The target is a YkgJ family cysteine cluster protein from the DPANN group.

Target sequence: MRHIPSGLCQLGWISCFGCCGHNFKDKETIAKAITKNTLEFHHHRRNNKSLVEFMNRHKDLRLAGICRNLVYDHKNGSIFCPLHPEQNKGKDHRIDHHYCDILHVCKTAFFYDLWDDKMKKDFIGFLRGKKKEGRLDWHSYSVGMANDSLLEEFEGLKWD

Starting nanobody, numbered sequentially along the chain: EVQLVESGGGTVQPGGSLRLSCEVSGTGIDIQEMGWDRQAPGKQRELVATIEDDGTIHYADSVKGRFAISRDKDKNTVYLEMNNLKPEDTAVYYCDVFWIPLGSLLLSLSWGQGTQVTVSS

Predicted complex (target, then binder):
């Protein structure tokens, strides 16, 4: 893990892939891409193939605007990168992948790191409220982080 | 939610044959892939064979030419014909299914309780 906060990527009850894509397609198309990636990941693991072999299985870096390495953990309800150090006892397999910008941080994550504990708690509470009301899911969280709409909505509450 | 019921395991002599079956039941399921894994004592679970919804089949190298996977789409049942069985095939065999729940966009994985296959003289 680099100097950026990782808490917003994997909150335990929702996950973000907003930094792992570009020009995101619609929700259904992204879900099909994640399904394809997930099936391919399970085939690699079940055939005792390495993470490097999984990472290099395709020439194209993205499908439907998302990274080819994003997979779904149905038991925990999270979308994650199997190359991430959190998945590998601290070893970061993304370093060997020259197109993955592991130092990239979205605007919201950047400001979150600068906020005091109360503001951080308020933002987490804002996200939990949206999820409880059915207005936040795996897709809208990731897109809303990537396009800054969640940050803008949160800041709007402060000025209203 | 799905339920998987495996059958057909047992004890056979080397060179013998067994046929495993697995029936998948549940409402609102969109099956993407069915297959078989196995786990021998003290070893990691490993893939044996898979069959995708479009009929694409994959076998582990260790079972190619000896095992045959097939499915009955009408019954949501997958079969594994195991021939020329060897002591190293001794394991618990698990049926698994990758499926998309009705109203969901994301893949789920389910597997059965396992059935014991023992190859011994």
């Amino acid at each position: 893990m680099r100097h950026i906060p990782s808490g917003l990527c994997q909150l335990g009850w929702i996950s973000c892939f907003g930094c792992c894509g570009h020009n995101f397609k619609d929700k259904e198309t992204i879900a099909k891409a994640i399904t394809k990636n997930t099936l391919e990941f399970h085939h690699h693991r079940r055939n005792n193939k390495s993470l490097v072999e999984f990472m290099n299985r395709h020439k194209d870096l993205r499908l439907a605007g998302i990274c080819r390495n994003l997979v779904y953990d149905h038991k925990n309800g999270s979308i994650f990168c199997p190359l991430h150090p959190e998945q590998n006892k601290g070893k970061d397999h993304r370093i060997d992948h020259h197109y993955c910008d592991i130092l990239h941080v979205c605007k919201t994550a950047f400001f979150y790191d600068l906020w005091d504990d109360k503001m951080k708690k308020d933002f987490i509470g804002f996200l939990r409220g949206k999820k409880k009301e059915g207005r936040l899911d795996w897709h809208s969280y990731s897109v809303g982080m990537a396009n800054d709409s969640l940050l803008e909505e949160f800041e709007g509450l402060k000025w209203d | 939610e799905v339920q998987l019921v495996e059958s057909g395991g047992g004890t056979v002599q080397p060179g013998g044959s067994l046929r495993l079956s697995c029936e998948v039941s549940g409402t609102g399921i969109d099956i993407q892939e069915m297959g078989w894994d196995r786990q021998a004592p003290g070893k990691q679970r490993e893939l044996v064979a898979t069959i995708e919804d479009d009929g694409t089949i994959h076998y582990a190298d260790s079972v190619k030419g000896r095992f045959a996977i097939s499915r009955d789409k009408d019954k949501n049942t997958v079969y594994l014909e195991m021939n020329n069985l060897k002591p190293e095939d001794t394991a618990v065999y698990y049926c698994d299914v990758f499926w998309i729940p009705l109203g969901s966009l994301l893949l789920s994985l389910s597997w059965g309780q396992g059935t014991q296959v023992t190859v011994s003289s």

The structures, and every verdict on whether binding rose, fell or held steady, were computed rather than measured.

Round 1 tried F98L+L107I in the binder's CDR3 loop, where F98 lay against the target's L39 and H42, and L107 against T35, T38 and L39. The predicted consequence for complex formation was a loss. No reliable pose emerged, so neither substitution could be singled out.

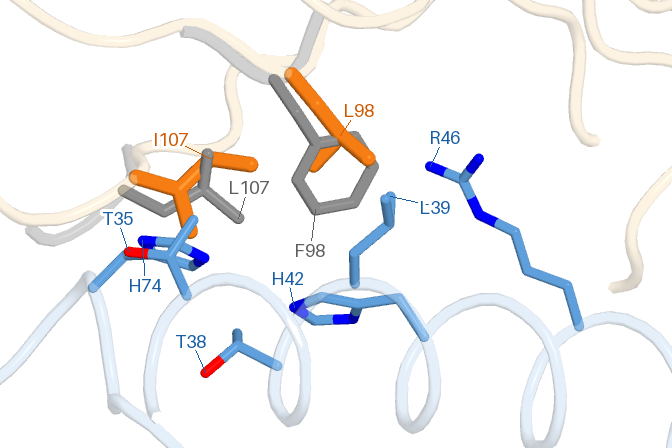
F98L+L107I near target T35, T38, L39 and H42, with old side chains in gray, new ones in orange and target residues in blue. These views use one predicted model apiece and draw its polar contacts as dashes; some don't hold up in repeat predictions, and the text doesn't count them.

Round 2 made D96W, replacing a CDR3 aspartate that formed a salt bridge with the target's R46. In the model, this appeared to impair binding. The pose was uncertain, but a bulky, neutral ring may have been hard to accommodate where a small acid had been.

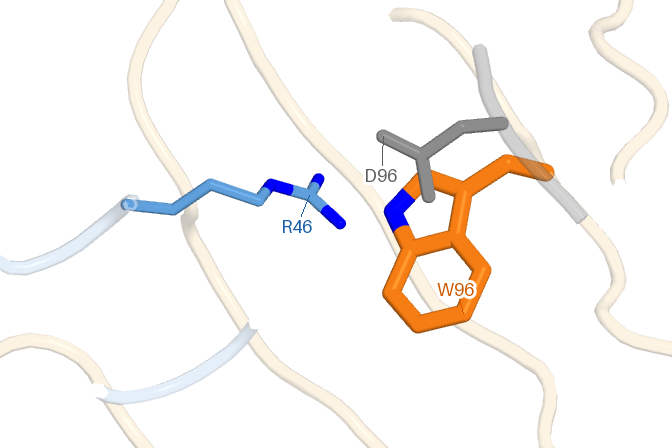
D96W beside target R46.

Round 3 combined L106Y+S108R in CDR3. L106 rested on the target's A31, Y72 and W138, while S108 only grazed H74. The variant's predicted grip loosened, with no dependable structure to show why. The starting design remained the best so far.

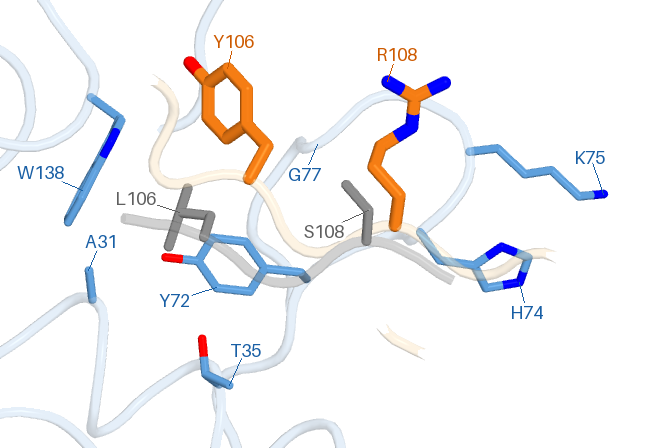
L106Y+S108R near target A31, Y72, H74 and W138.

Round 4 tested L105D+L107V, also in CDR3. L105 lay along the target's K27, E28, A31 and W138, and L107 along T35, T38 and L39. The computed result was a gain in binding, making this the best design so far.

D105 formed a salt bridge with K27 and hydrogen-bonded to W138 while still resting against it. The shorter V107 kept T35 and T38, and the binder's L106 now reached the target's I79. An acid suits a lysine and a tryptophan NH, though either substitution could have driven the gain.

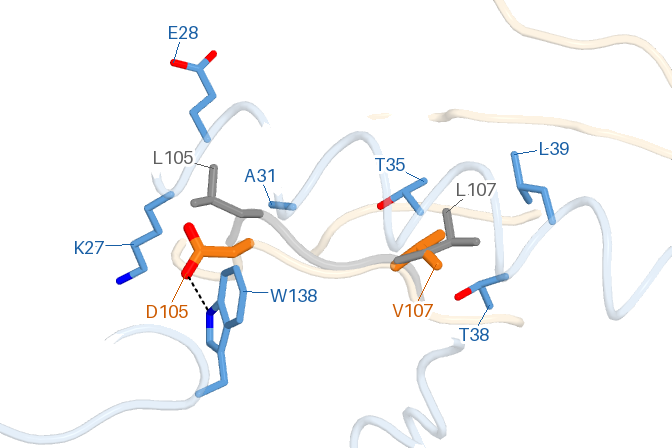
L105D+L107V among target K27, E28, A31, T35, T38, L39 and W138.

Round 5 introduced F98D+D105G, removing the ring on the target's L39 and H42 and the acid paired with K27 and W138. Modeling suggested badly impaired binding and gave no trustworthy pose. A charge beside L39 could have been costly, as could a glycine with no side chain to offer.

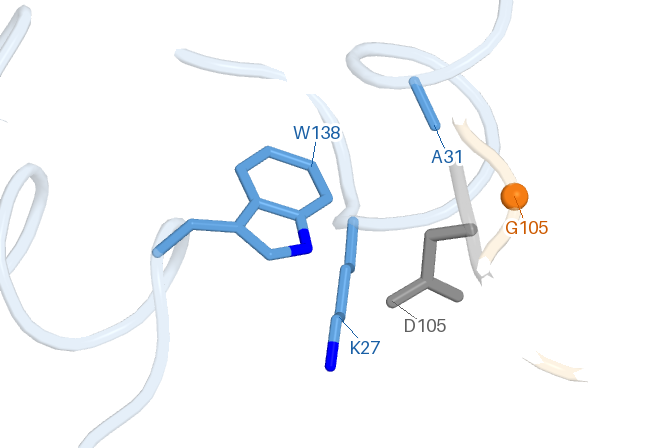
D105G, part of F98D+D105G, near target K27, A31 and W138.

Round 6 paired E52I+D105Y. E52, in CDR2, only brushed the target's H43, whereas D105 bonded with K27 and W138. The predicted hold on the target weakened sharply. Both acids were gone, but without a credible pose the cause stayed open.

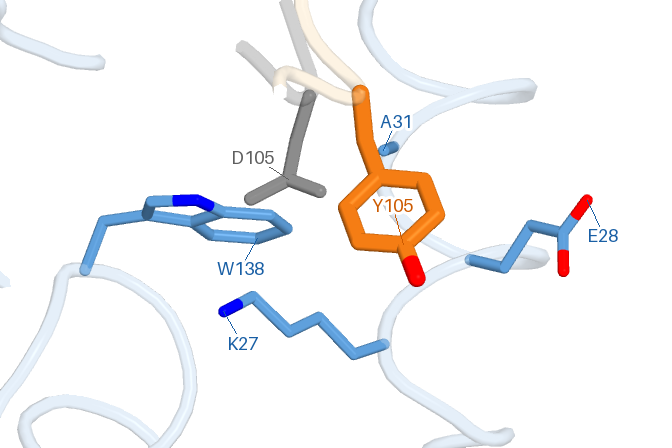
D105Y, part of E52I+D105Y, near target K27, E28, A31 and W138.

Round 7 tried L106W+L109S. L106 nestled among the target's A31, I34, Y72, I79 and W138, and L109, further along CDR3, made a backbone hydrogen bond to H74. For complex formation, the prediction was a loss. W106 touched the same residues and S109 still hydrogen-bonded to H74, so the contacts did not explain the drop.

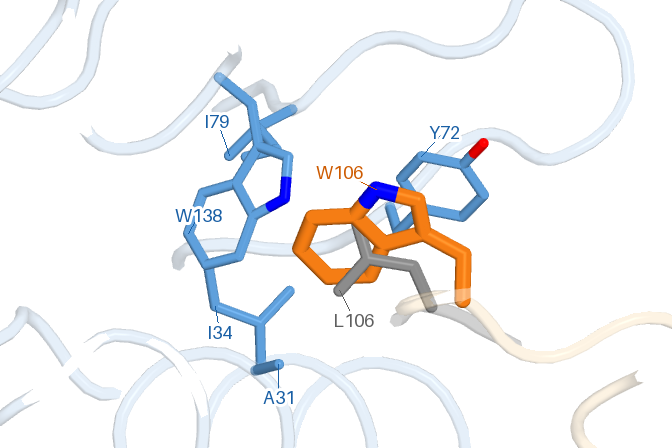
L106W, part of L106W+L109S, among target A31, I34, Y72, I79 and W138.

Round 8 made F98W alone, enlarging the ring that sat on the target's L39 and H42. This appeared to enhance modeled binding, and it became the best design so far.

W98 kept those partners and added T38 and H74, although the binder's L109 lost its backbone hydrogen bond to H74. The broader ring probably covered more of the target's helix.

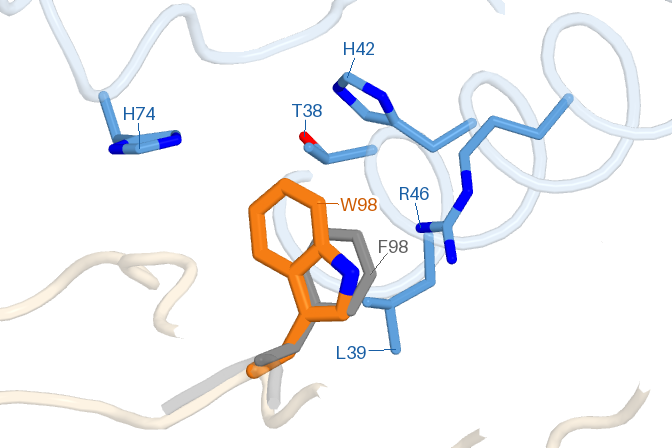
F98W near target T38, L39, H42 and H74.

Round 9 restored the original leucine with V107L, where the valine now touched only the target's T35. The computed grip slackened. L107 reached T38 and L39 again, but the binder's W98 lost contact with T38. The two side chains may have competed for space, which would favor valine beside the tryptophan.

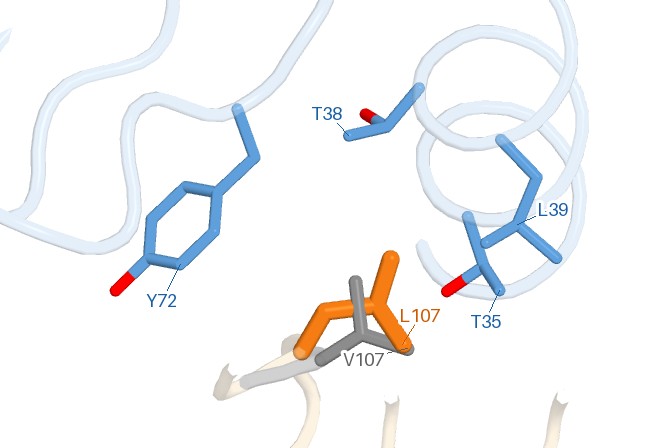
V107L near target T35, T38 and L39.

Round 10 tested D105L+L109R. D105 bonded with the target's K27 and W138 but also sat near the like-charged D137, and L109 leaned on H74. The prediction showed essentially no difference in binding, and the pair was not kept.

L105 regained its packing on K27, E28, A31 and W138, while R109 touched H74 and approached the target's positive R46. Either the effects canceled or the salt bridge at 105 mattered less than it seemed.

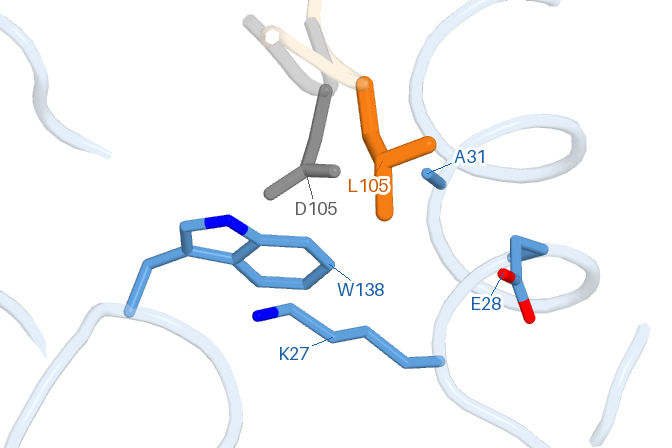
D105L, part of D105L+L109R, near target K27, E28, A31 and W138.

Round 11 combined Q32G+L106T. Q32, in CDR1, skimmed the target's T35 and L39, while L106 sat against A31, I34, Y72 and W138. Binding appeared severely impaired in the model, and no pose was convincing. A small, polar threonine may have served that hydrophobic patch poorly, though glycine could also have unsettled CDR1.

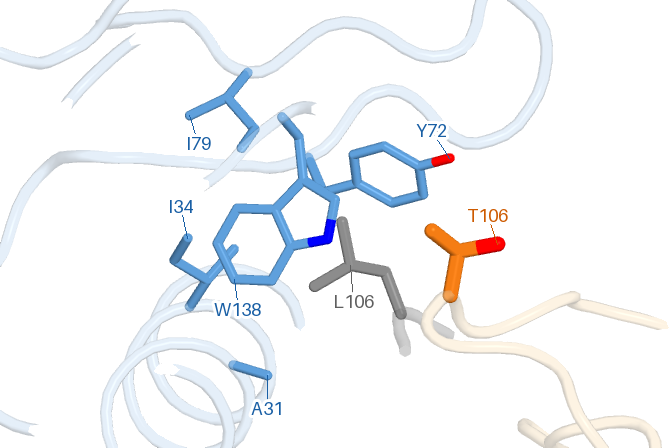
L106T, part of Q32G+L106T, laid onto the earlier design's pose among target A31, I34, Y72, I79 and W138.

Round 12 introduced E33L+W98F. E33, in CDR1, touched the target's L39 and H43 and hydrogen-bonded to the latter, and W98 covered T38, L39, H42 and H74. The predicted grip loosened greatly.

L33 retained only L39, and F98 only L39 and H42. Undoing round 8 likely explained part of the fall, and losing the bond to H43 may have added to it.

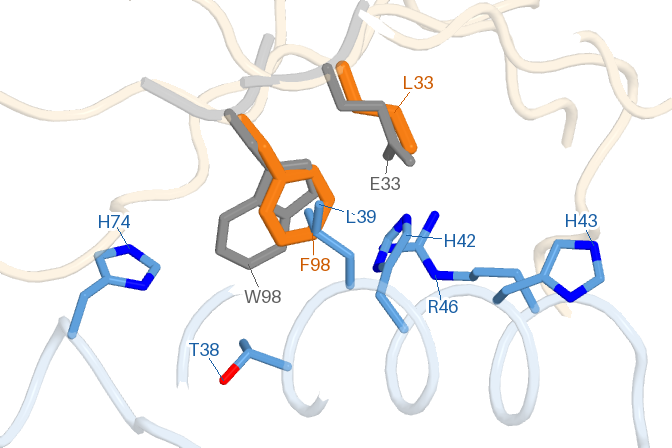
E33L+W98F near target T38, L39, H42, H43 and H74.

Round 13 tried E52W+V107N. In the best design so far, E52 formed a salt bridge with the target's K36, and V107 rested on T35. The computed consequence was a large loss of binding. No reliable pose was found, leaving the missing charge pair and the polar amide at 107 both under suspicion.

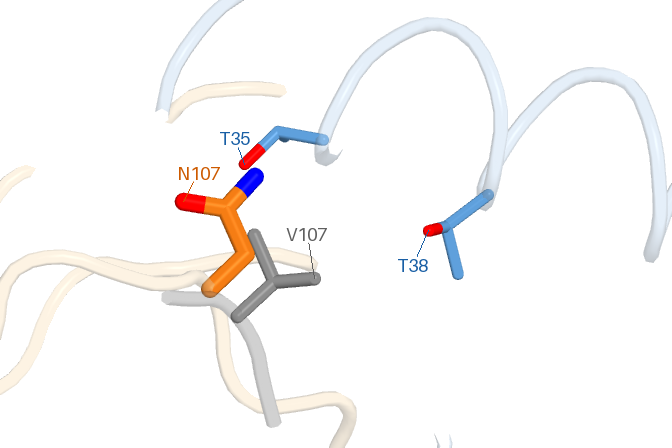
V107N, part of E52W+V107N, near target T35 and T38.

Round 14 paired W99Y+L109Y in CDR3. W99 had no steady contact with the target, and L109 lay against H74. The modeled pair appeared to strengthen binding and became the best design so far.

Y109 packed on the target's H42 and H74 and restored the backbone hydrogen bond to H74, while Y99 had no steady partner either. The binder's L47 gained H43 and its R45 moved against the like-charged R46, whereas D96 lost its salt bridge and W98 left H74. A ring meeting the histidines was the likelier source of the gain, but an indirect effect of Y99 could not be excluded.

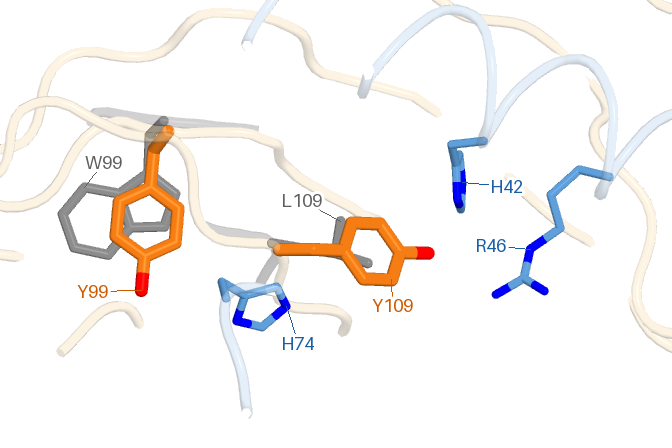
W99Y+L109Y, with target H42, R46 and H74.

Round 15 tested S108L+Y109A. S108 touched the target's H74, and Y109 engaged both H42 and H74. The predicted hold became much weaker.

L108 kept H74, but A109 scarcely reached it, and the binder's W98 slipped off T38. The return of D96's salt bridge with the target's R46 did not compensate. Removing the tyrosine was the probable cause.

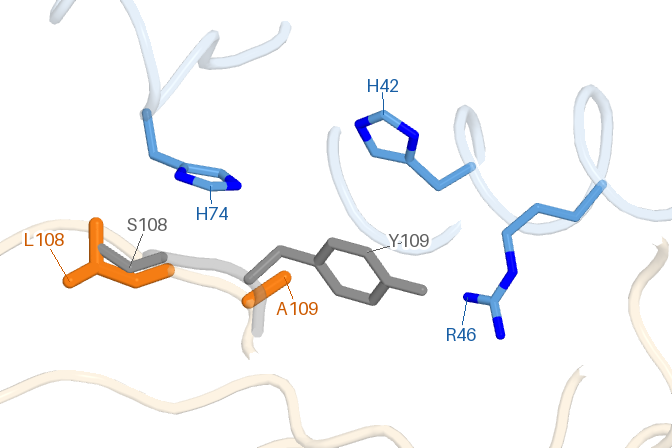
S108L+Y109A near target H42, R46 and H74.

Round 16 made S108Y alone, replacing the serine beside the target's H74. It made no real difference to predicted complex formation and was not carried forward. Y108 simply touched H74 too, suggesting that this position had room for bulk but little use for it.

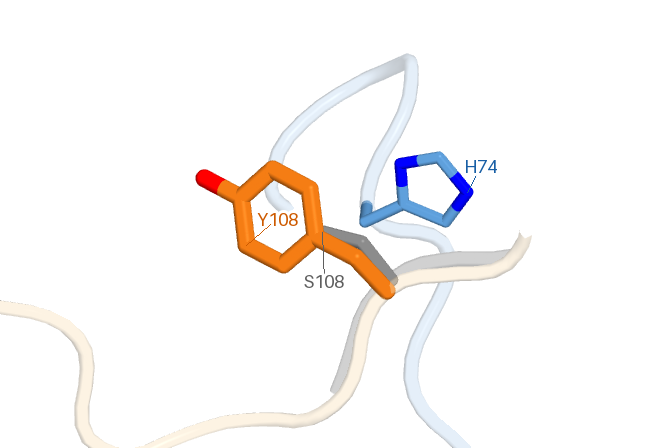
S108Y beside target H74.

Round 17 combined V107H+Y109K. V107 sat on the target's T35 and T38, and Y109 on H42 and H74. Modeled binding appeared heavily impaired. With no dependable pose, crowding at 107 and a positive charge replacing the ring near the target's R46 were only possibilities.

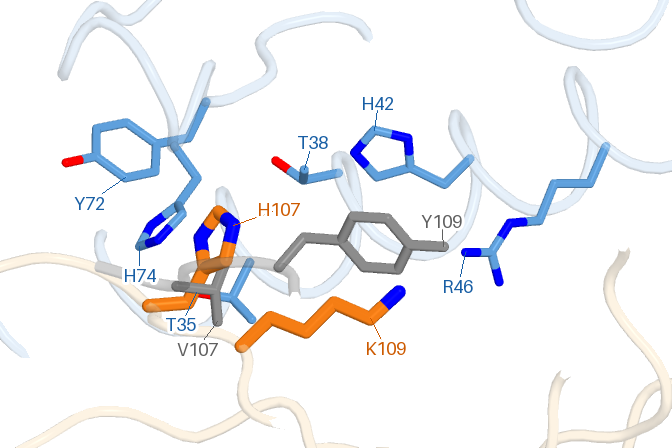
V107H+Y109K near target T35, T38, H42, R46 and H74.

The best design overall came from round 14 and carried F98W+W99Y+L105D+L107V+L109Y. It was predicted to bind far better than the starting nanobody, with moderate confidence in the modeled interface.

Final sequence: EVQLVESGGGTVQPGGSLRLSCEVSGTGIDIQEMGWDRQAPGKQRELVATIEDDGTIHYADSVKGRFAISRDKDKNTVYLEMNNLKPEDTAVYYCDVWYIPLGSDLVSYSWGQGTQVTVSS

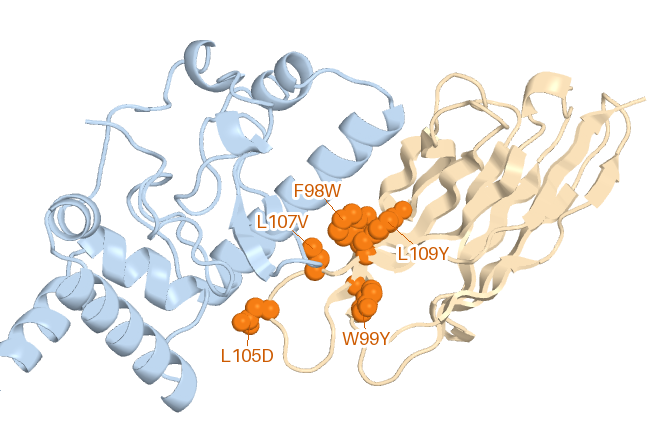
The final complex, with the target in pale blue, the binder in pale orange and side chains that differ from the start as orange spheres.

For this target, the predictions favored a CDR3 with well-sized hydrophobic and aromatic side chains. That meant tryptophan at 98 over the target's T38, L39 and H42, a compact valine at 107 on T35 and T38, and probably tyrosine at 109 against H42 and H74. Leucine at 106 suited the patch of A31, I34, Y72, I79 and W138. Aspartate at 105 paired with K27 and W138, though leucine may also serve, and 108 accepted serine or tyrosine.

Outside CDR3, the favored model kept the binder's E33 hydrogen-bonded to the target's H43, and its H58 to N47. The target's R46 was held by a salt bridge from framework D37 and a backbone hydrogen bond from L47.

The predictions argued against tryptophan at 96 and leucine at 107 beside W98. More tentatively, since these changes came in pairs, they disfavored shrinking the rings at 98 or 109, replacing L106, putting polar side chains at 107, using glycine or tyrosine at 105, and giving up the acids at 33 or 52.